# Mutating a minibinder against the molybdopterin synthase catalytic subunit

The target is the molybdopterin synthase catalytic subunit from Methanobacteriales.

Target sequence: MVIKIVEKDDEYYEIQDLVDSLKKDKKIDESGAIFTFEGFVRGTEKSNEGEKIVDKMILTTPNKEKAQKDLEKIAESVKIKYGIFRVAIIHFIGEFYTGDPLFLTAVLGPHRNETLDALKEVIERTKFDVEFKKEEISSTGTKIIMAGG

Starting binder sequence: GINRLLFSDEEEAEYQRAKKIIYRMLVEISKELEAKGGINASLEEAKAYLRKEIEKRIKESGELDYEEVADIVDNLVEVMAKMYMRPMAYVKRQ

Predicted structure:
């Protein structure tokens, strides 16, 4: 099972790594769906003063061990709630530029409907329940943007 | 590339180990360039630089056989160019 907070400077993963891991799951013969999501850094943001160019994004967490446990809790809760077989999550932290992968997740389940619903909940809860600190650096200066909605 | 679904657990572990080693070397190369003020080069020239430097480091370390990992190197150079070299190329452009 791959659920990790990953330093961008230490390791690299892509969606295919998650898919390959899920297809080796012992429940693969009972499975009929994989859904994946990749969140990546956008190069522009709209503001009250117009569009701005985002040069760099810095994402940290005050407690990496807690963030790791929160991801594991989300994954286990989603498996039970939707009756799906496995959740893979890779969340990067560090310094990012436009297009850099930030968040990778994939879910394996028996049928498309519950598996898609599981994916949607993993994405939503990771964005709002896991503590990250986000800072964007742009042509207009540095701003601190808290993770989530 | 190779269909990794056919890898044994040992083959997958070897792949992931090699990938991690090569990736960390590429990150080091990229950070050294940034510390020197970046590189005044096109993206393709930057990739050529990374290939030359990573081949040298892999051969010097002896930890990996370069010919065996060449496909991993090629893939990660593309990744590094997008993630580290493109932002760094903003330095010294004329």

All structures and binding effects described here are computed predictions, not experimental measurements.

## Phe7→Met + Pro87→Arg + Arg93→Lys

With these mutations applied, predicted binding is enhanced, and the mutant becomes the current lead. In binder helix 3, Lys93 forms a salt bridge to target Asp55 that arginine lacked, while Arg87 rests against target Tyr97 as proline did. Loop residue 7 still only grazes target Lys24. The binder also shifts, bringing its Leu76 onto target Tyr12. Removing a proline may relax the helix, but no mutation can be credited alone.

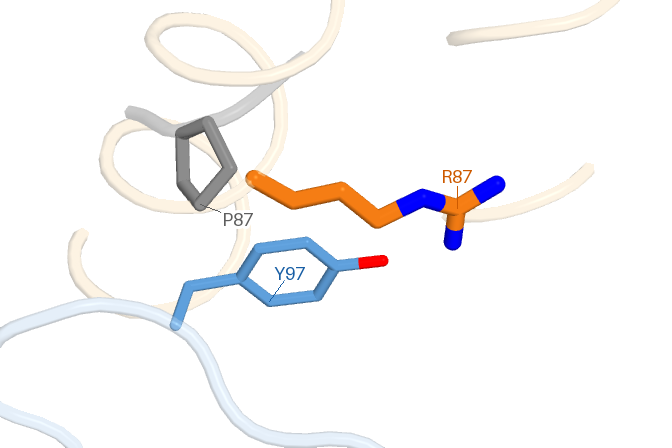
Pro87→Arg, with the old side chain in gray, the new one in orange and target Tyr97 in blue. Dashes in these pictures mark polar contacts in a single prediction; only those that persist from model to model count as bonds in the text.

## Arg4→Met + Tyr15→Leu + Leu76→Val

As modeled, this combination appears to impair binding, and it is dropped. In the binder's loop, Met4 gives up arginine's salt bridges to target Asp17 and Asp20. Leu15 loses a glancing contact with that same Asp17, and the shorter Val76 no longer reaches target Tyr12.

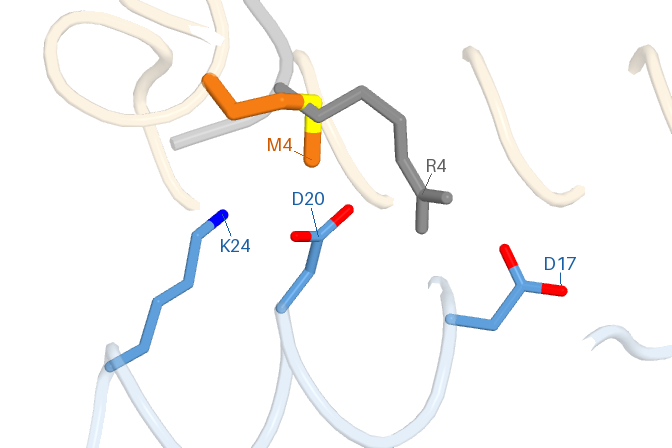
Arg4→Met beside target Asp17, Asp20 and Lys24.

## Asn75→Lys + Arg86→Asn

Predicted target engagement improves, and this mutant becomes the current lead. In helix 3, Lys75 replaces a hydrogen bond to target Glu14 with a salt bridge and packing. Asn86 trades arginine's salt bridge to target Asp100 for hydrogen bonds to that residue and the target backbone at Thr98. A short amide may fit this target loop better, though either mutation could account for the gain.

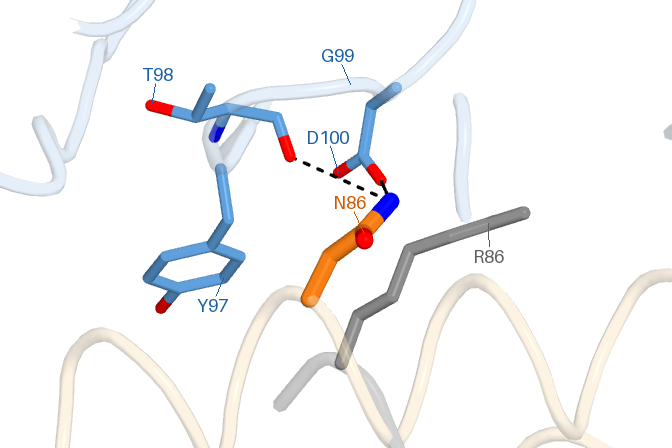
Arg86→Asn beside target Tyr97, Thr98, Gly99 and Asp100.

## Lys19→Arg + Lys75→His + Met83→Phe

This mutant is predicted to preserve affinity, and the current lead stays. In helix 1, Arg19 reproduces lysine's bonds to target Asp17 and the target backbone at Tyr12. His75 holds target Glu14 through a hydrogen bond instead of a salt bridge, and Phe83 covers target Tyr12 and Pro101 as methionine does.

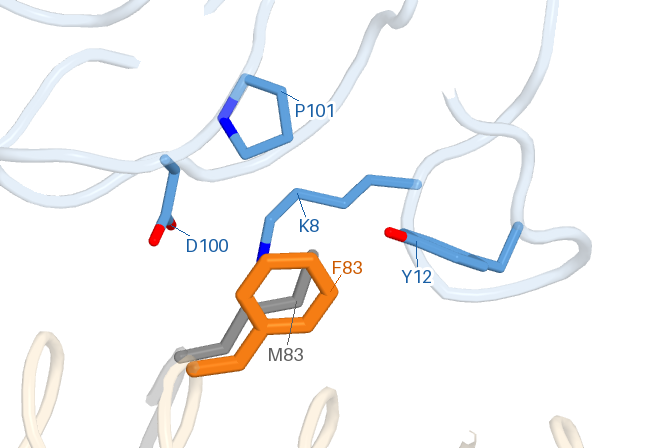
Met83→Phe among target Lys8, Tyr12, Asp100 and Pro101.

## Lys75→His + Met83→Phe

Compared with the current lead, this pair produces equivalent computed binding and is not adopted. His75 again hydrogen-bonds to target Glu14, and Phe83 lies against target Tyr12, Asp100 and Pro101. The match with the preceding mutant suggests that lysine and arginine are interchangeable at binder position 19.

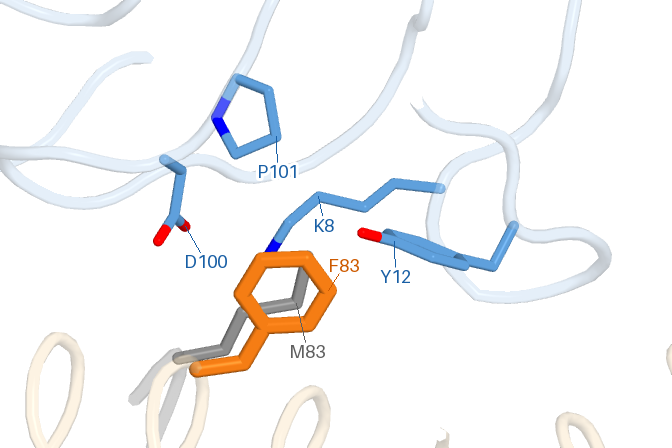
Met83→Phe with target Lys8, Tyr12, Asp100 and Pro101.

## Glu12→Phe + Arg87→Tyr

Predicted binding after these mutations is worse than that of the current lead, which stands. Phe12 in helix 1 cannot replace glutamate's salt bridge to target Lys24. Tyr87 stays against target Tyr97 but lacks arginine's hydrogen bond. Each ring thus removes a polar interaction, and either loss could matter.

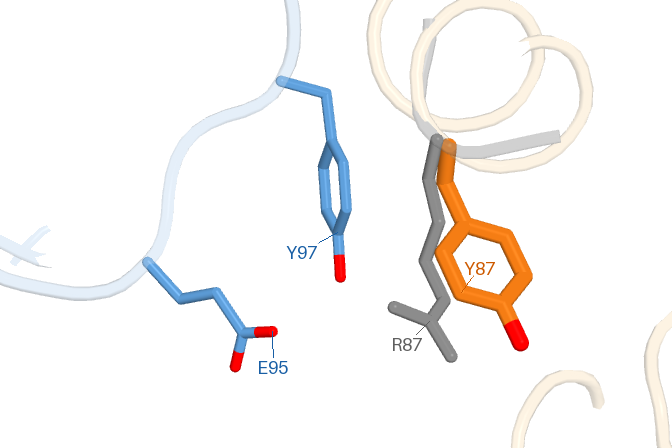
Arg87→Tyr near target Glu95 and Tyr97.

## Leu76→Trp + Arg87→Asn

With this pair applied, binding is expected to fall sharply, and neither mutation is kept. Trp76 spreads across target Tyr12 and Glu14, while Asn87 forfeits the hydrogen bond to target Tyr97. Along the same helix, binder Met83 leaves target Pro101 and binder Asn86 releases target Asp100, suggesting that the bulky indole may unseat helix 3.

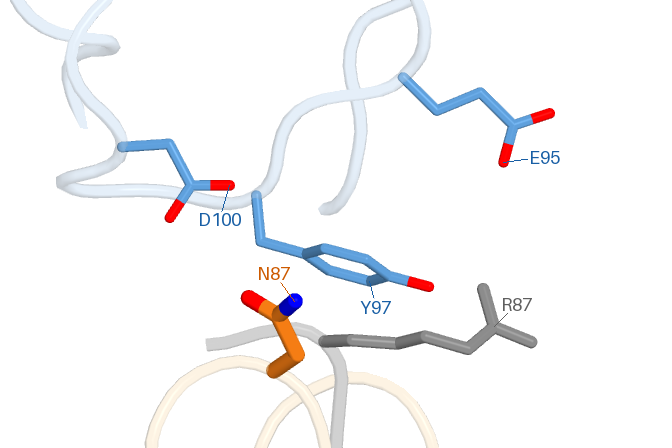
Arg87→Asn near target Glu95, Tyr97 and Asp100.

## Gln16→Met + Leu76→Phe + Met83→Trp

In the model, these mutations appear to impair binding severely, so they are discarded. Met16 loses only a marginal contact with target Tyr13. Phe76 and Trp83 both meet target Tyr12, yet binder Asn86 again loses its bond to target Asp100. Enlarging both residues around one tyrosine plausibly crowds the site.

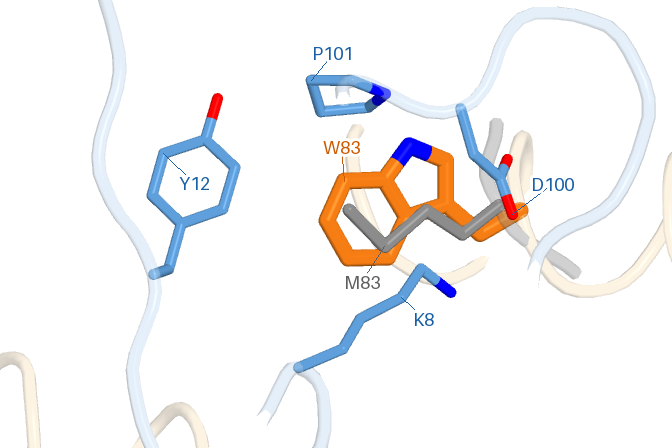
Met83→Trp among target Lys8, Tyr12, Asp100 and Pro101.

## Leu76→Gly + Val79→Asp

Computed target engagement is greatly reduced relative to the current lead, which is retained. Gly76 removes a hydrophobic contact with target Tyr12 and may weaken helix 3. Asp79 still touches that ring but puts a negative charge near target Glu14, probably adding repulsion to the lost packing.

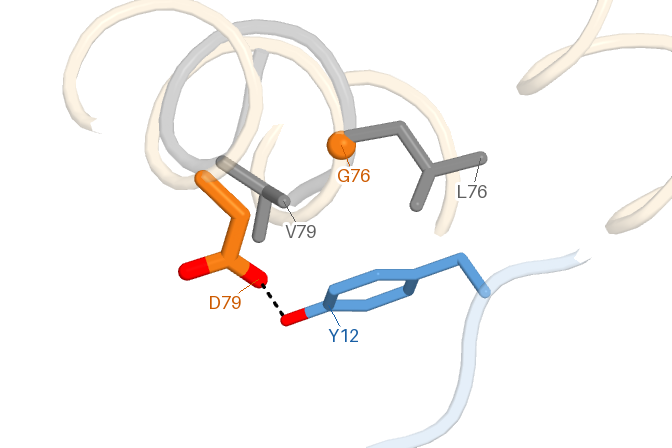
Leu76→Gly + Val79→Asp beside target Tyr12.

## Arg4→Met + Tyr23→Trp

This mutant is modeled as affinity-preserving and is not carried forward. In helix 1, Trp23 keeps tyrosine's hydrogen bond to the target backbone at Lys8 and still lies along target Asp10, Glu11 and Tyr12. Met4 again sacrifices the salt bridges to target Asp17 and Asp20. Unless tryptophan compensates, those bridges seem dispensable, which points to the partners of Arg4→Met as the source of its earlier setback.

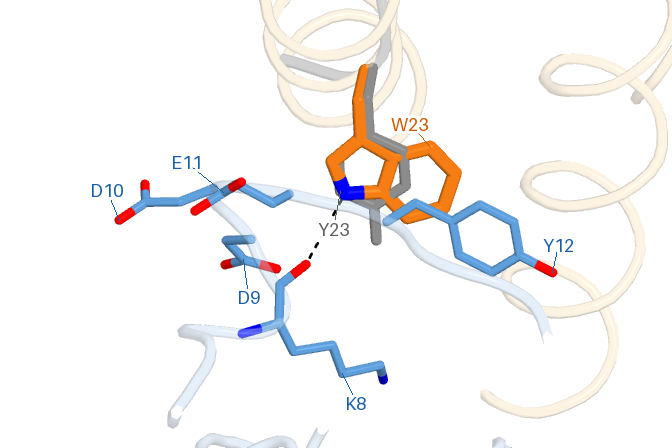
Tyr23→Trp along the target stretch from Lys8 to Tyr12.

## Val79→Ile + Tyr90→Ile

Set against the current lead, this pair gives looser predicted binding and is dropped. Ile79 maintains contact with target Tyr12. Binder Tyr90 spans Val54, Asp55, Lys56, Tyr97 and Ser139 of the target, whereas Ile90 reaches only Asp55 and Tyr97. A broad ring probably covers this surface, formed mostly by strands, better than a compact branched chain.

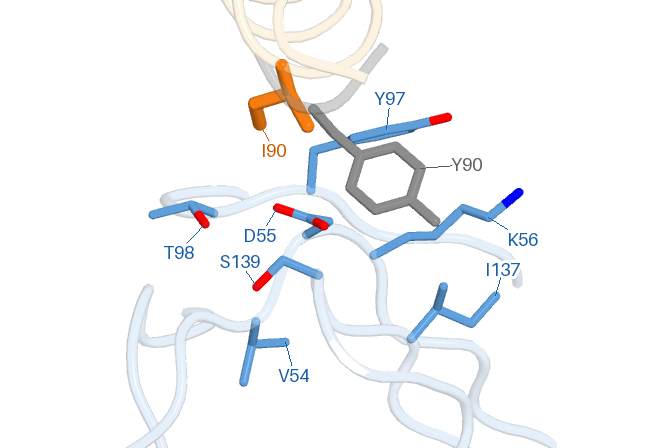
Tyr90→Ile facing target Val54, Asp55, Lys56, Tyr97 and Ser139.

## Lys20→His + Tyr23→Val + Lys93→Thr

Modeled binding is weaker than that of the current lead, which remains in place. His20 loses lysine's salt bridge to target Glu11. Val23 touches only that glutamate, giving up the ring's wider coverage and its bond to the target backbone at Lys8. Thr93 still meets target Ser139, so the helix 1 mutations are the likelier cause.

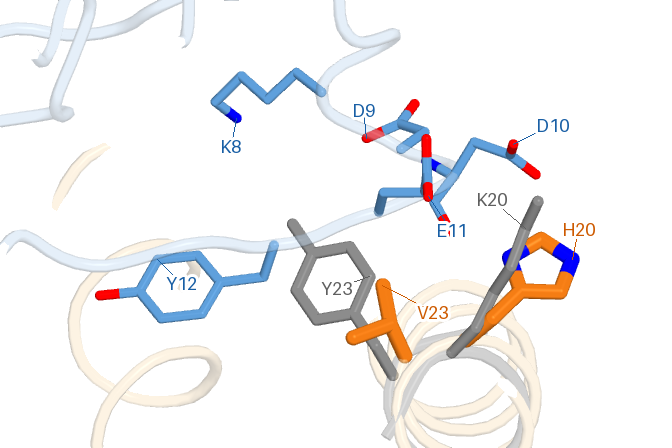
Lys20→His + Tyr23→Val along the target stretch from Lys8 to Tyr12.

## Arg4→Lys + Met7→Leu + Tyr23→Arg

With these mutations in place, predicted binding is strongly reduced, and none is kept. Lys4 makes no lasting target contact, and Leu7 remains peripheral. Arg23 preserves the backbone hydrogen bond and gains a salt bridge to target Asp9, but its charge sits near target Lys8. Repulsion and the missing ring may outweigh the new pairing, even on an acidic loop.

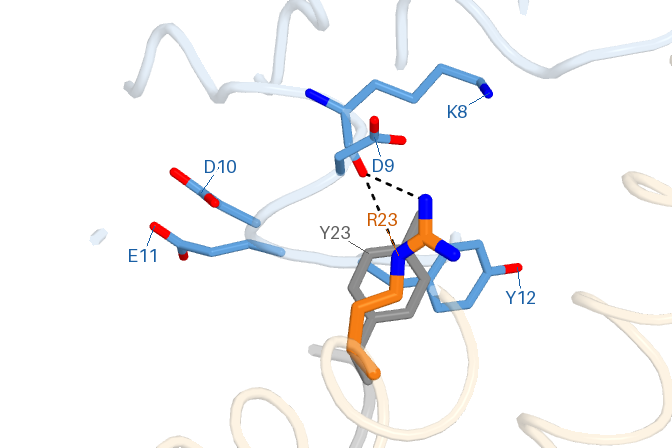
Tyr23→Arg beside target Lys8, Asp9, Asp10, Glu11 and Tyr12.

## Lys75→His + Val79→Ala + Met83→Phe

When modeled, this combination appears to leave binding unaffected, and the current lead is unchanged. His75 again engages target Glu14, while Ala79 and Phe83 both touch target Tyr12. Since Lys75→His + Met83→Phe is also neutral without the alanine, position 79 seems to tolerate a smaller nonpolar residue, at least alongside Phe83.

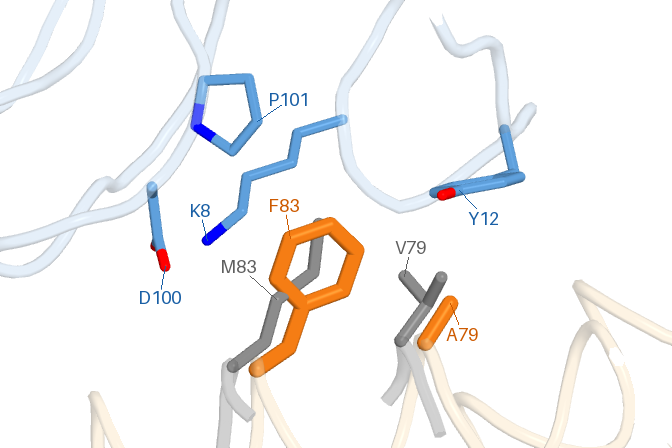
Val79→Ala + Met83→Phe among target Lys8, Tyr12, Asp100 and Pro101.

## Val79→Ser + Asn86→Lys

The predicted effect on target engagement is a large reduction, and the mutant is set aside. Ser79 gains a hydrogen bond to target Tyr12, but this may not repay the cost of stripping water from a hydroxyl. Lys86 keeps the backbone bond to target Thr98 yet loses target Asp100 despite their opposite charges. Binder Arg87 also loses its hydrogen bond to target Tyr97.

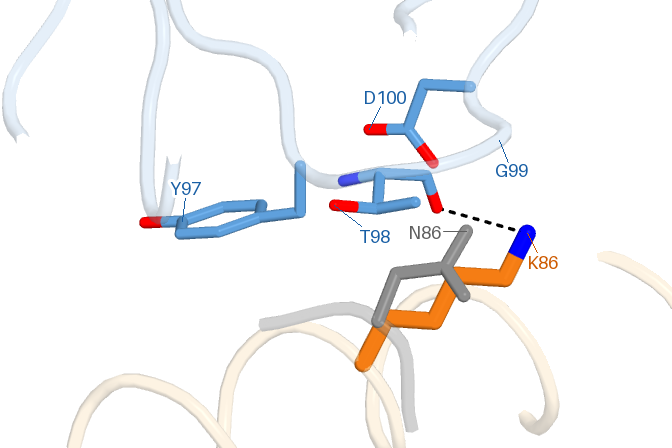
Asn86→Lys beside target Tyr97, Thr98, Gly99 and Asp100.

## Asn86→Ser + Tyr90→Thr

This mutant is computed to lower affinity and is not adopted. Ser86 bonds to the target backbone at Thr98 but misses target Asp100. Thr90, like isoleucine before it, covers only target Asp55 and Tyr97. Both replacements seem too small to bridge the surfaces their predecessors span.

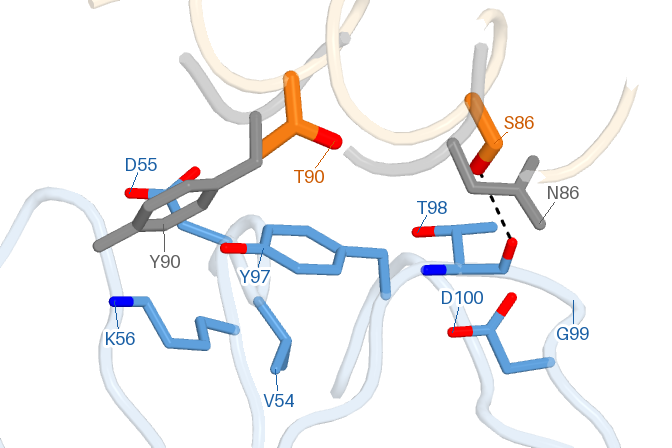
Asn86→Ser + Tyr90→Thr facing target Val54 to Lys56 and Tyr97 to Asp100.

## The final design

The best design combines Phe7→Met + Pro87→Arg + Arg93→Lys with Asn75→Lys + Arg86→Asn. It is predicted to bind far better than the starting binder, through a confidently modeled interface.

Final binder sequence: GINRLLMSDEEEAEYQRAKKIIYRMLVEISKELEAKGGINASLEEAKAYLRKEIEKRIKESGELDYEEVADIVDKLVEVMAKMYMNRMAYVKKQ

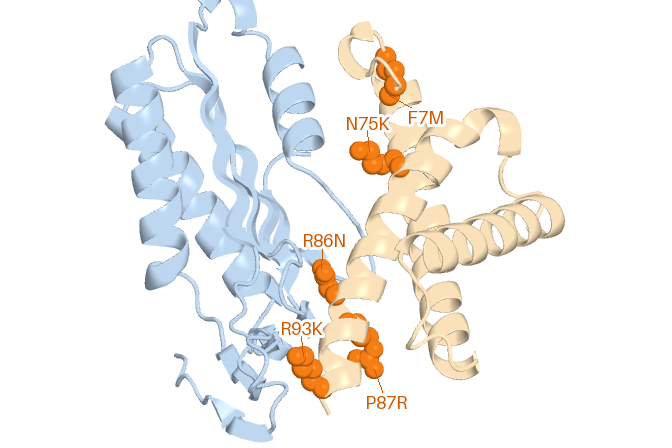
The final complex, with the target in pale blue, the binder in pale orange and side chains that differ from the start as orange spheres.

## What the target wants from a binder

Because mutations come in groups, preferences at single positions are inferences. The predictions favor moderately sized nonpolar side chains around target Tyr12: leucine at binder position 76, valine or alanine at 79, and methionine or phenylalanine at 83. Every mutant that replaces Leu76 fares worse. They also favor rings on the broader surfaces, with tyrosine or tryptophan at binder position 23 along the target's acidic loop, and tyrosine at 90 across its strands.

Among polar contacts, the favored binder residues are Asn86 for target Thr98 and Asp100, Arg87 for target Tyr97, and lysine or histidine at 75 for target Glu14. In helix 1, Glu12, Lys20 and a basic residue at 19 complement target Lys24, Glu11 and Asp17, respectively.

The predictions argue against shrinking or enlarging binder position 76, placing a polar or acidic group at 79, replacing Asn86 or Arg87, or removing the rings at 23 and 90. Adding positive charge near a target acid is not enough on its own, since the side chain apparently has to fit the site as well.